Edits to a minibinder against a bacterial DUF7660 domain

The surface covered by this 82-residue binder was a patchwork of helices and loops on a bacterial DUF7660 domain-containing protein, with acidic, polar and aromatic side chains lying close together. The binder met it mainly with a three-stranded sheet and two helices.

Target sequence, possibly one domain of a larger protein: MKLHDLLESVTDEQSFLAFVEALREDREIDATAEKASPSSPYGPTQGGWENVTIESFLESACSWAEDTGFGESQNLSDASPWRKFATFLYLGKIYE

Starting binder: GPLDIEVDAKIRADRIEVVFRRGGKERPLTLERDENPREFRRIKDRRREIWRDDSLSFEEKPEKLKRAIYEYLKDKALALFQ

This is the structural model for those sequences.
């Protein structure tokens, strides 16, 4: 199951923590692949990580939240707070 | 087709880091906010616009942004591959 599909099933603390564990594992796999075969520093990594430092991850997640009203424009207004925060973290990976 | 140039970008608080790829070659371009305020603002506004469009999937949004960045920077991109 793709990480984004798991994100869409987040509804409570347990499914949120499962998503965060999957995100952590995704980062570890990506870091291992990048050590073996580095991608260009200007593009995403092999596993699609745009932001590979704590600082850039947080900056990008916050930029997404500012740009979209914390996902209001993406129909997250009625979503569980757990899903909103999981989405915030996922966008730390993918937001350019 | 007329263009086979791929684009990746990272949009930071003070700059946009772009790479253009064609035929296995990479050509980087950095747009500092202070030196390129109009282009910097245009690209950031376009990212906001794209990510506010709920008709686009999470997968479609990055691709649309890359195409938009290429279109805005087309003359510079083509010059890098003379």
């Amino acid at each position: 199951m793709k990480l984004h599909d798991l994100l869409e099933s987040v509804t409570d603390e347990q499914s949120f923590l499962a998503f965060v564990e999957a995100l952590r594992e995704d980062r570890e796999i990506d870091a291992t692949a990048e050590k073996a075969s580095p991608s260009s520093p200007y593009g995403p990594t092999q596993g699609g990580w745009e932001n590979v430092t704590i600082e850039s991850f947080l900056e990008s997640a916050c930029s997404w939240a500012e740009d979209t009203g914390f996902g209001e424009s993406q129909n997250l207004s009625d979503a569980s707070p757990w899903r909103k925060f999981a989405t915030f973290l996922y966008l730390g990976k993918i937001y350019e | 087709g007329p263009l086979d140039i791929e684009v990746d970008a990272k949009i930071r608080a003070d700059r946009i880091e772009v790479v253009f790829r064609r035929g296995g070659k990479e050509r980087p371009l950095t747009l500092e906010r202070d030196e390129n305020p109009r282009e910097f603002r245009r690209i950031k506004d376009r990212r906001r616009e794209i990510w506010r469009d709920d008709s686009l999937s999470f997968e479609e949004k990055p691709e649309k942004l890359k195409r938009a960045i290429y279109e805005y920077l087309k003359d510079k991109a083509l010059a890098l591959f003379q």

Nothing was tested in the laboratory, and all structures and effects on binding came from computation. Each mutant was made from, and compared with, the best binder so far, called the template.

Mutant 1. Serine in place of Arg12, on the binder's first strand, was predicted to weaken binding. The arginine had hydrogen-bonded to the target's Asn51, and with serine the model could not place the binder reliably. The short side chain may have lacked the necessary reach, but no new contacts could be read. Arg12 stayed.

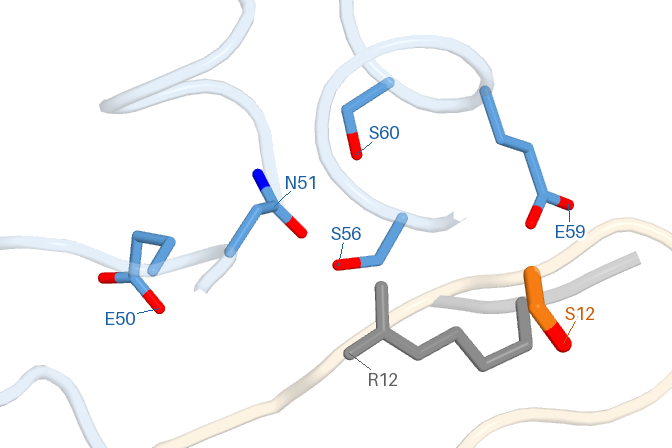
Serine in place of Arg12 near target Asn51 and Glu59, with the old side chain gray, the new one orange and target residues blue. Here and below, any dashes link polar atoms that lie close in one sampled model; only those that persist from model to model count as bonds in the text.

Mutant 2. Glutamine in place of Lys10, on the same strand, left predicted binding about level. The lysine had packed on the target's Tyr42, hydrogen-bonded to the backbone of Gly43 and Glu50, and formed a salt bridge with Glu50. Glutamine still hydrogen-bonded to both Gly43 and Glu50, suggesting that a neutral donor could serve here. Binder Trp51 also lost its backbone hydrogen bond to target Gln74. The template was unchanged.

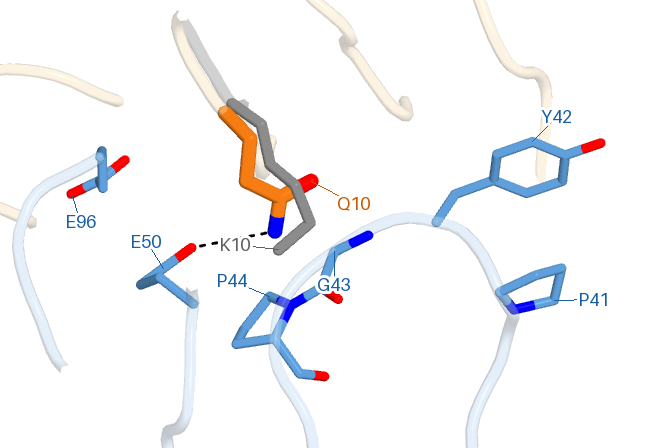
Glutamine in place of Lys10, with target Tyr42, Gly43 and Glu50.

Mutant 3. With lysine in place of Glu26, on the third strand, the modelled interaction got weaker. Glutamate had hydrogen-bonded to the target's Ser40, which lysine only grazed, and binder Asp8 came away from target Pro44. A carboxylate can accept a hydrogen bond from serine and a charged amine cannot, which may have contributed. The edit was dropped.

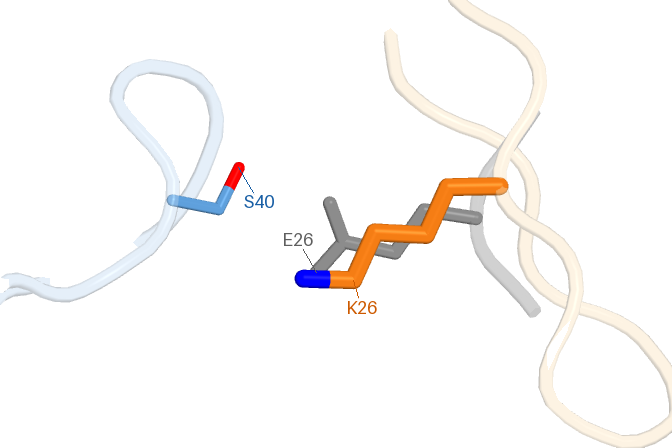
Lysine in place of Glu26, beside target Ser40.

Mutant 4. Histidine in place of Arg52, in the first helix, was expected to hurt binding. Both residues lay against the target's Ser73, but only arginine hydrogen-bonded to the backbone of Asp67, probably owing to its length. Elsewhere, binder Arg47 gained a hydrogen bond to target Tyr95, while binder Trp51 lost its bond to Gln74. The template kept Arg52.

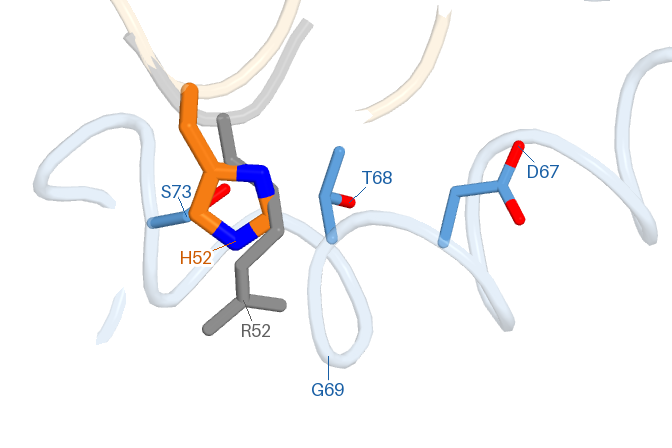
Histidine in place of Arg52, with target Asp67 and Ser73.

Mutant 5. Arginine in place of Ile11, on the first strand, weakened predicted binding. Isoleucine had packed on Glu96, the target's last residue, and the two shared a backbone-to-backbone hydrogen bond. The mutant had no trustworthy placement on the target, so its contacts offered no explanation. An acidic neighbour was apparently not enough to make arginine suitable, and Ile11 remained.

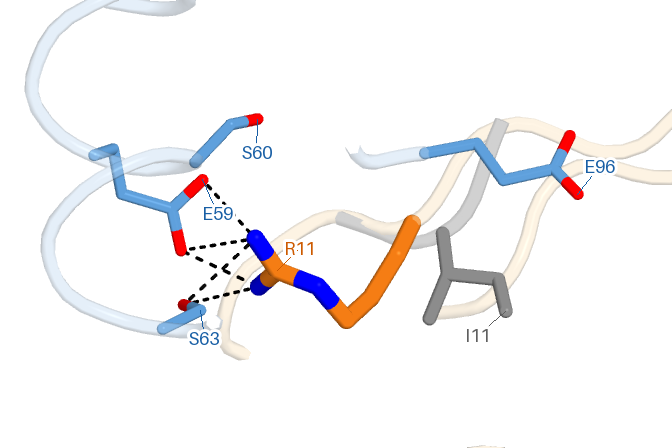
Arginine in place of Ile11, near target Glu59, Ser63 and Glu96.

Mutant 6. Valine in place of Ala9, on the first strand, and alanine in place of Arg48, in the first helix, were together predicted to strengthen binding. Ala9 had only brushed the target, whereas the larger valine packed on its Glu96. Ala48 still rested on target Asp67 but gave up arginine's salt bridge. Closer packing may have outweighed that loss, though neither edit was tried alone. This mutant became the template.

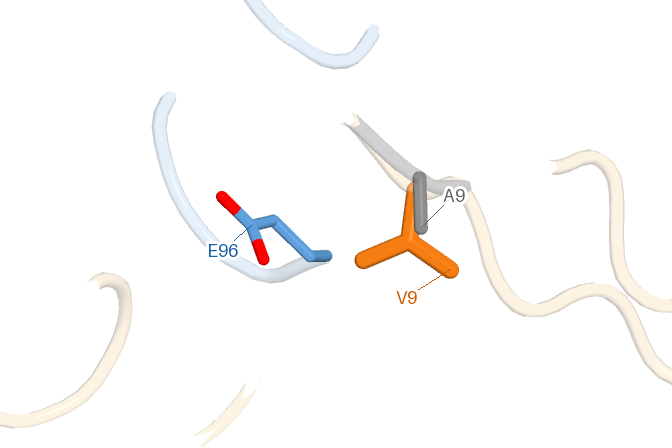
Valine in place of Ala9, beside target Glu96.

Mutant 7. Tryptophan in place of Pro28, on the third strand, made little predicted difference. Both packed on the target's Tyr42, so the larger ring found no new partner. Binder Lys10 gained packing on that tyrosine, and binder Glu26 lost its hydrogen bond to Ser40, showing that this bond could go without a net penalty. Proline was retained.

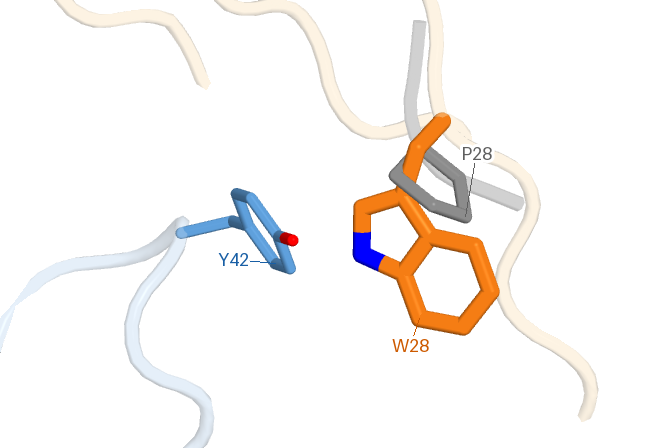
Tryptophan in place of Pro28, beside target Tyr42.

Mutant 8. Alanine in place of Val19, on the second strand, was expected to help binding. The smaller side chain still packed on the target's Tyr42, and binder Glu26 now did so too. In the second helix, binder Lys66 gained a salt bridge with target Glu96. Removing bulk may have let the tyrosine settle closer against the sheet. Ala19 was carried forward.

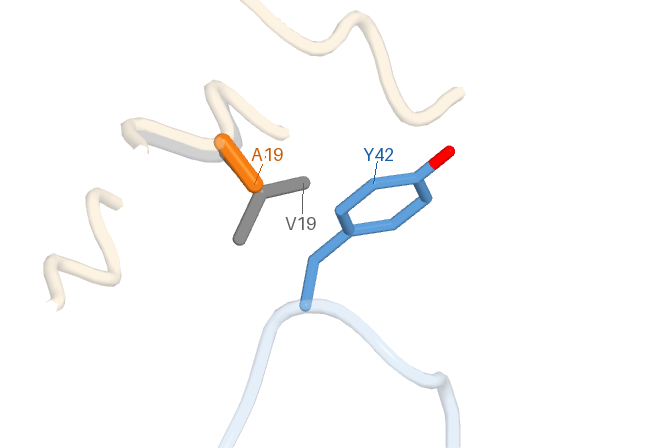
Alanine in place of Val19, beside target Tyr42.

Mutant 9. Glutamate in place of Arg21, on the second strand, with asparagine in place of Glu26 made the modelled interaction weaker. Arg21 had skimmed the target's Ser40, Tyr42 and Gly43, while Glu21 made no lasting contact. The shorter Asn26 lost the Ser40 hydrogen bond and scarcely reached Tyr42. Binder Asp8 and Lys10 gained packing on Tyr42, but the Lys66 salt bridge disappeared. The cost could not be assigned to either edit, and both were dropped.

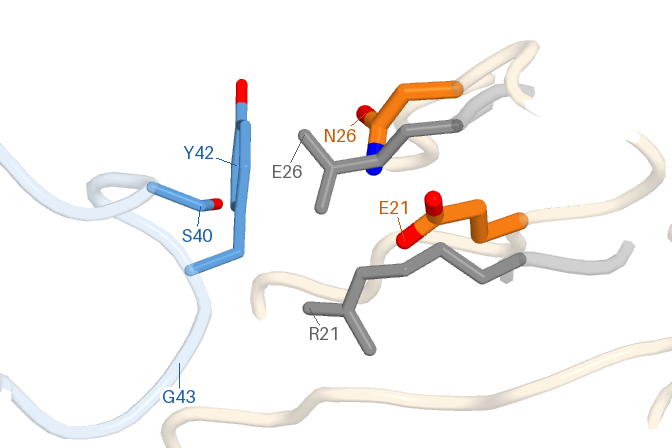
Asparagine in place of Glu26 and glutamate in place of Arg21, with target Ser40, Tyr42 and Gly43.

Mutant 10. Arginine in place of Lys66, in the second helix, was predicted to leave binding much as it was. Each formed a salt bridge with the target's Glu96, so one long, positive side chain seemed to do the work of the other. The template kept lysine.

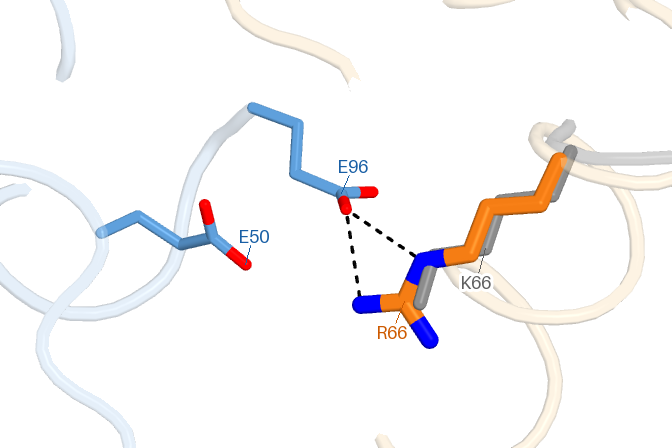
Arginine in place of Lys66, with target Glu50 and Glu96.

Mutant 11. With lysine in place of Pro62, also in the second helix, the modelled interaction got stronger. Proline had made only glancing contact with the target's Glu96. Lysine packed on that residue, formed salt bridges with it and with Glu50, and hydrogen-bonded to the backbone of Ile94. Binder Trp51 also gained packing on target Trp64. A flexible chain ending in an amine appeared well matched to this cluster of oxygen atoms, and Lys62 joined the template.

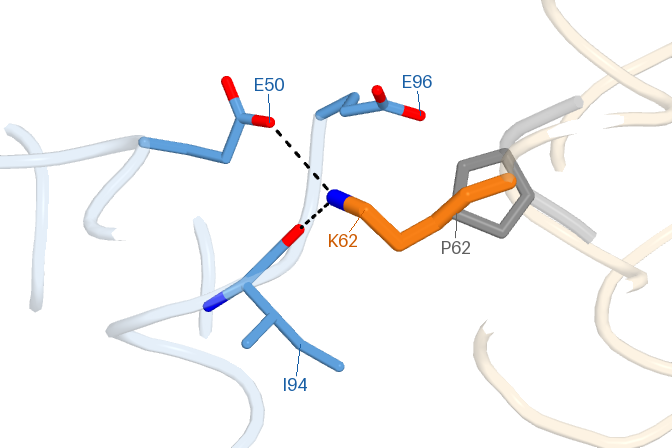
Lysine in place of Pro62, with target Glu50, Ile94 and Glu96.

Mutant 12. Glutamate in place of Arg67 and arginine in place of Lys74, both in the binder's second helix, had no appreciable effect on predicted binding. Neither position held a persistent contact with the target before or after, which probably explained why even a charge reversal was tolerated. Neither edit was kept.

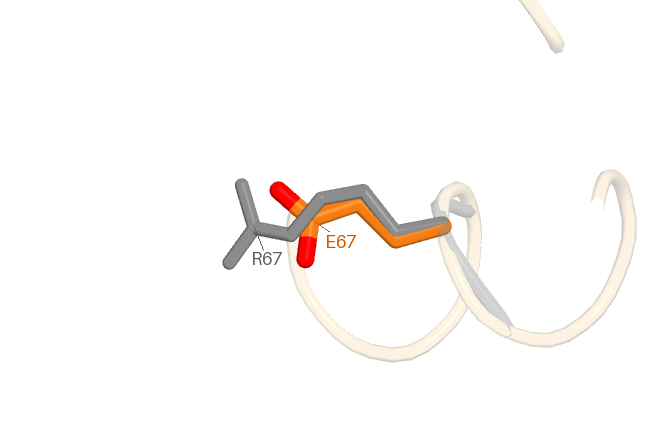
Glutamate in place of Arg67, with no target residue near enough to draw.

Mutant 13. Glutamine in place of Lys66 was expected neither to help nor to hurt. In the template containing Lys62, Lys66 only grazed the target's Glu96, while glutamine hydrogen-bonded to it. With Lys62 already pairing with that residue, another polar contact may have had little to add. Lys66 stayed.

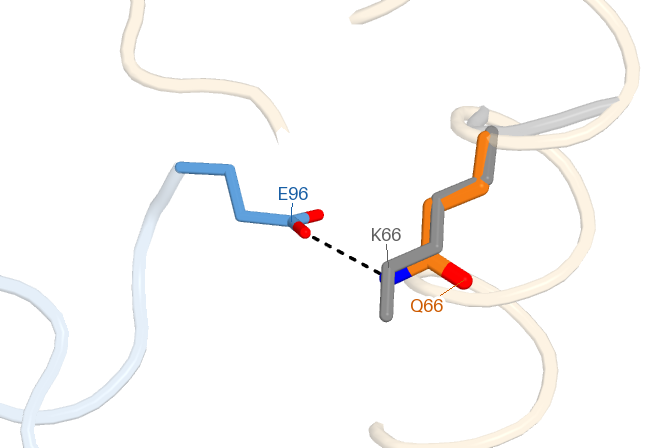
Glutamine in place of Lys66, beside target Glu96.

Mutant 14. Isoleucine in place of Tyr72, in the second helix, left the modelled interaction about as strong. Neither side chain engaged the target consistently. Binder Asp54 lost its hydrogen bond to target Asn75, without evident cost. The template did not change.

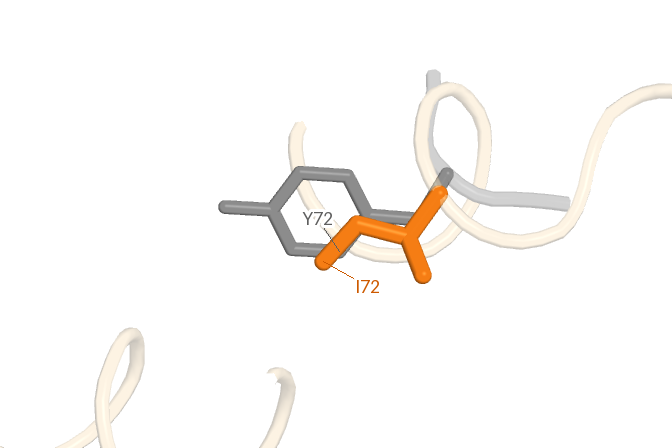
Isoleucine in place of Tyr72, with no target residue within drawing range.

Mutant 15. Glycine in place of Ala13, in the loop after the first strand, was predicted to be neutral. Both residues hydrogen-bonded to the target's Glu59 through their own backbone, a contact that presumably needed no methyl group. Alanine remained.

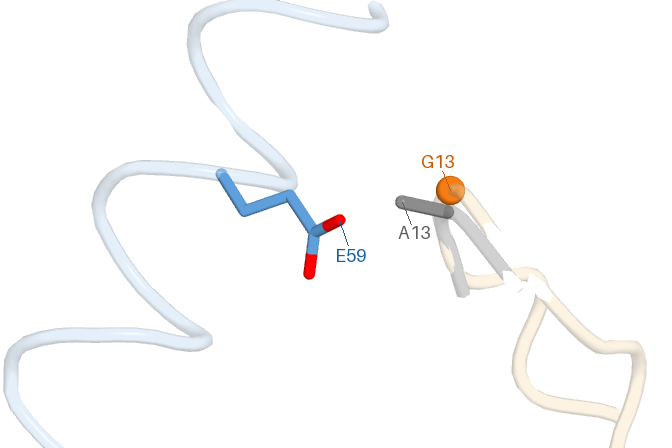
Glycine in place of Ala13, beside target Glu59.

Mutant 16. Serine in place of Asp54, in the loop between the binder's helices, hardly shifted predicted binding. Aspartate had packed on the target's Gln74 and hydrogen-bonded to Asn75, whereas serine merely brushed Ser73. Together with mutant 14, this suggested that the Asn75 bond contributed little. The edit was not adopted.

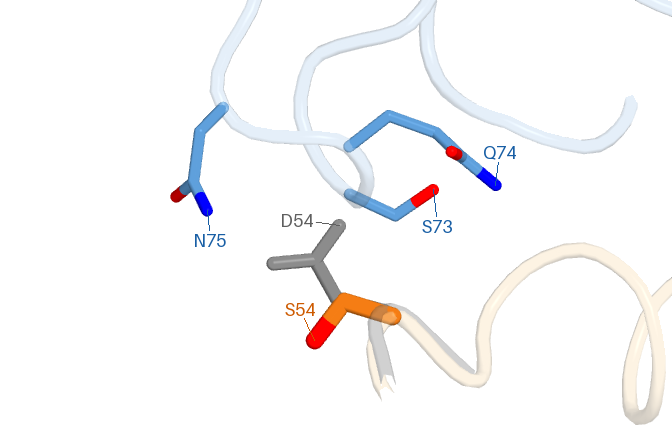
Serine in place of Asp54, with target Ser73, Gln74 and Asn75.

Mutant 17. Leucine in place of Phe58, in the second helix, was predicted to weaken binding. The phenyl ring had packed against the target's His4, Tyr90, Leu91 and Ile94, and leucine held only Ile94. Although hydrophobic, it was probably too small to cover this patch. A close approach between the like charges of binder Asp8 and target Glu96 went away, but that did not make up the loss. Phe58 was kept.

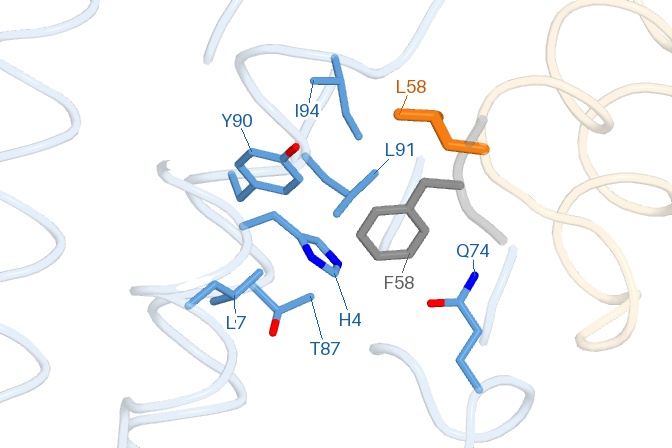
Leucine in place of Phe58, with target His4, Tyr90, Leu91 and Ile94.

Mutant 18. With histidine in place of Ile11, the modelled interaction got much weaker. Histidine packed on the target's Glu96, as isoleucine had, and restored the backbone hydrogen bond that the template had by then lost. Binder Lys62 gained packing on Ile94, and Asp8 no longer sat near the charge of Glu96, though Trp51 lost its packing on target Trp64. These contacts did not explain so large a drop. Given mutant 5, the position may have needed a nonpolar, branched residue suited to a strand. Isoleucine stayed.

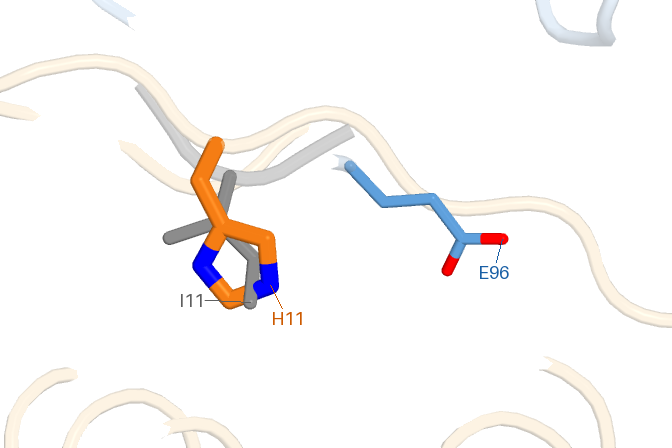
Histidine in place of Ile11, beside target Glu96.

Mutant 19. Arginine in place of Lys62 was expected to hurt binding. It preserved the salt bridges with the target's Glu50 and Glu96 and the packing on Glu96, but lost the hydrogen bond to the Ile94 backbone. Binder Asp8 also came close to the like charge of Glu50. The broad guanidinium group may have fitted less well than lysine's compact amine. Lys62 was retained.

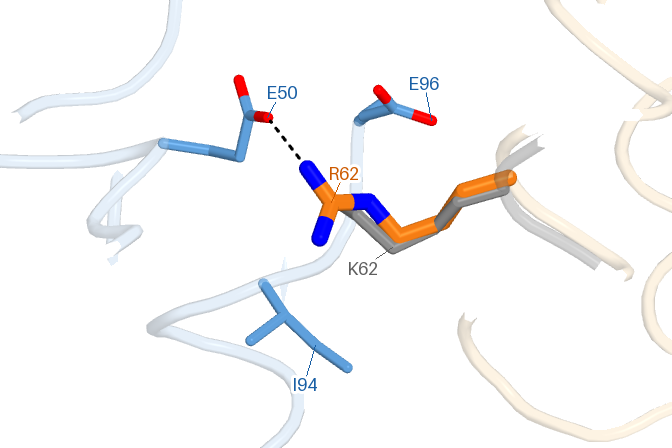
Arginine in place of Lys62, with target Glu50, Ile94 and Glu96.

The best design was mutant 11, which carried Val9, Ala19, Ala48 and Lys62. Its interface was modelled with confidence, and its predicted binding was far stronger than that of the starting binder.

Final binder: GPLDIEVDVKIRADRIEVAFRRGGKERPLTLERDENPREFRRIKDRRAEIWRDDSLSFEEKKEKLKRAIYEYLKDKALALFQ

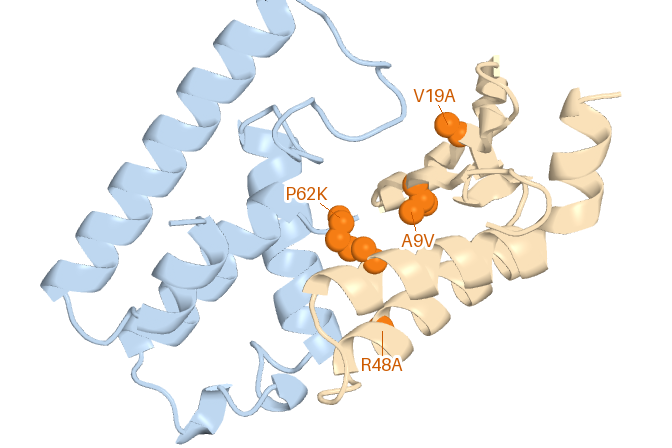
The whole final complex, with the target pale blue, the binder pale orange and side chains that differ from the start as orange spheres.

Around the target's Glu50, Ile94 and Glu96, the predictions favored lysine at binder position 62 over proline or arginine, with isoleucine at 11 packing on Glu96. Valine at 9 was favored too, though only tried alongside alanine at 48. The target's His4, Tyr90, Leu91 and Ile94 suited an aromatic ring at 58, while its Tyr42 suited a small residue at 19 and glutamate at 26. Long hydrogen-bond donors were preferred at 12 and 52, where arginines reached target Asn51 and the Asp67 backbone. Binder Arg47 and Trp51 also made extensive contacts around target Tyr95, but were never varied.

The predictions argued against histidine or arginine at binder position 11, against the shorter residues tried at 12, 52 and 58, and against lysine at 26. They tolerated the substitutions made at 10, 13, 28, 54, 66, 67, 72 and 74. Despite the target's acidic side chains, they favored positive charge only where its reach and shape fitted the site.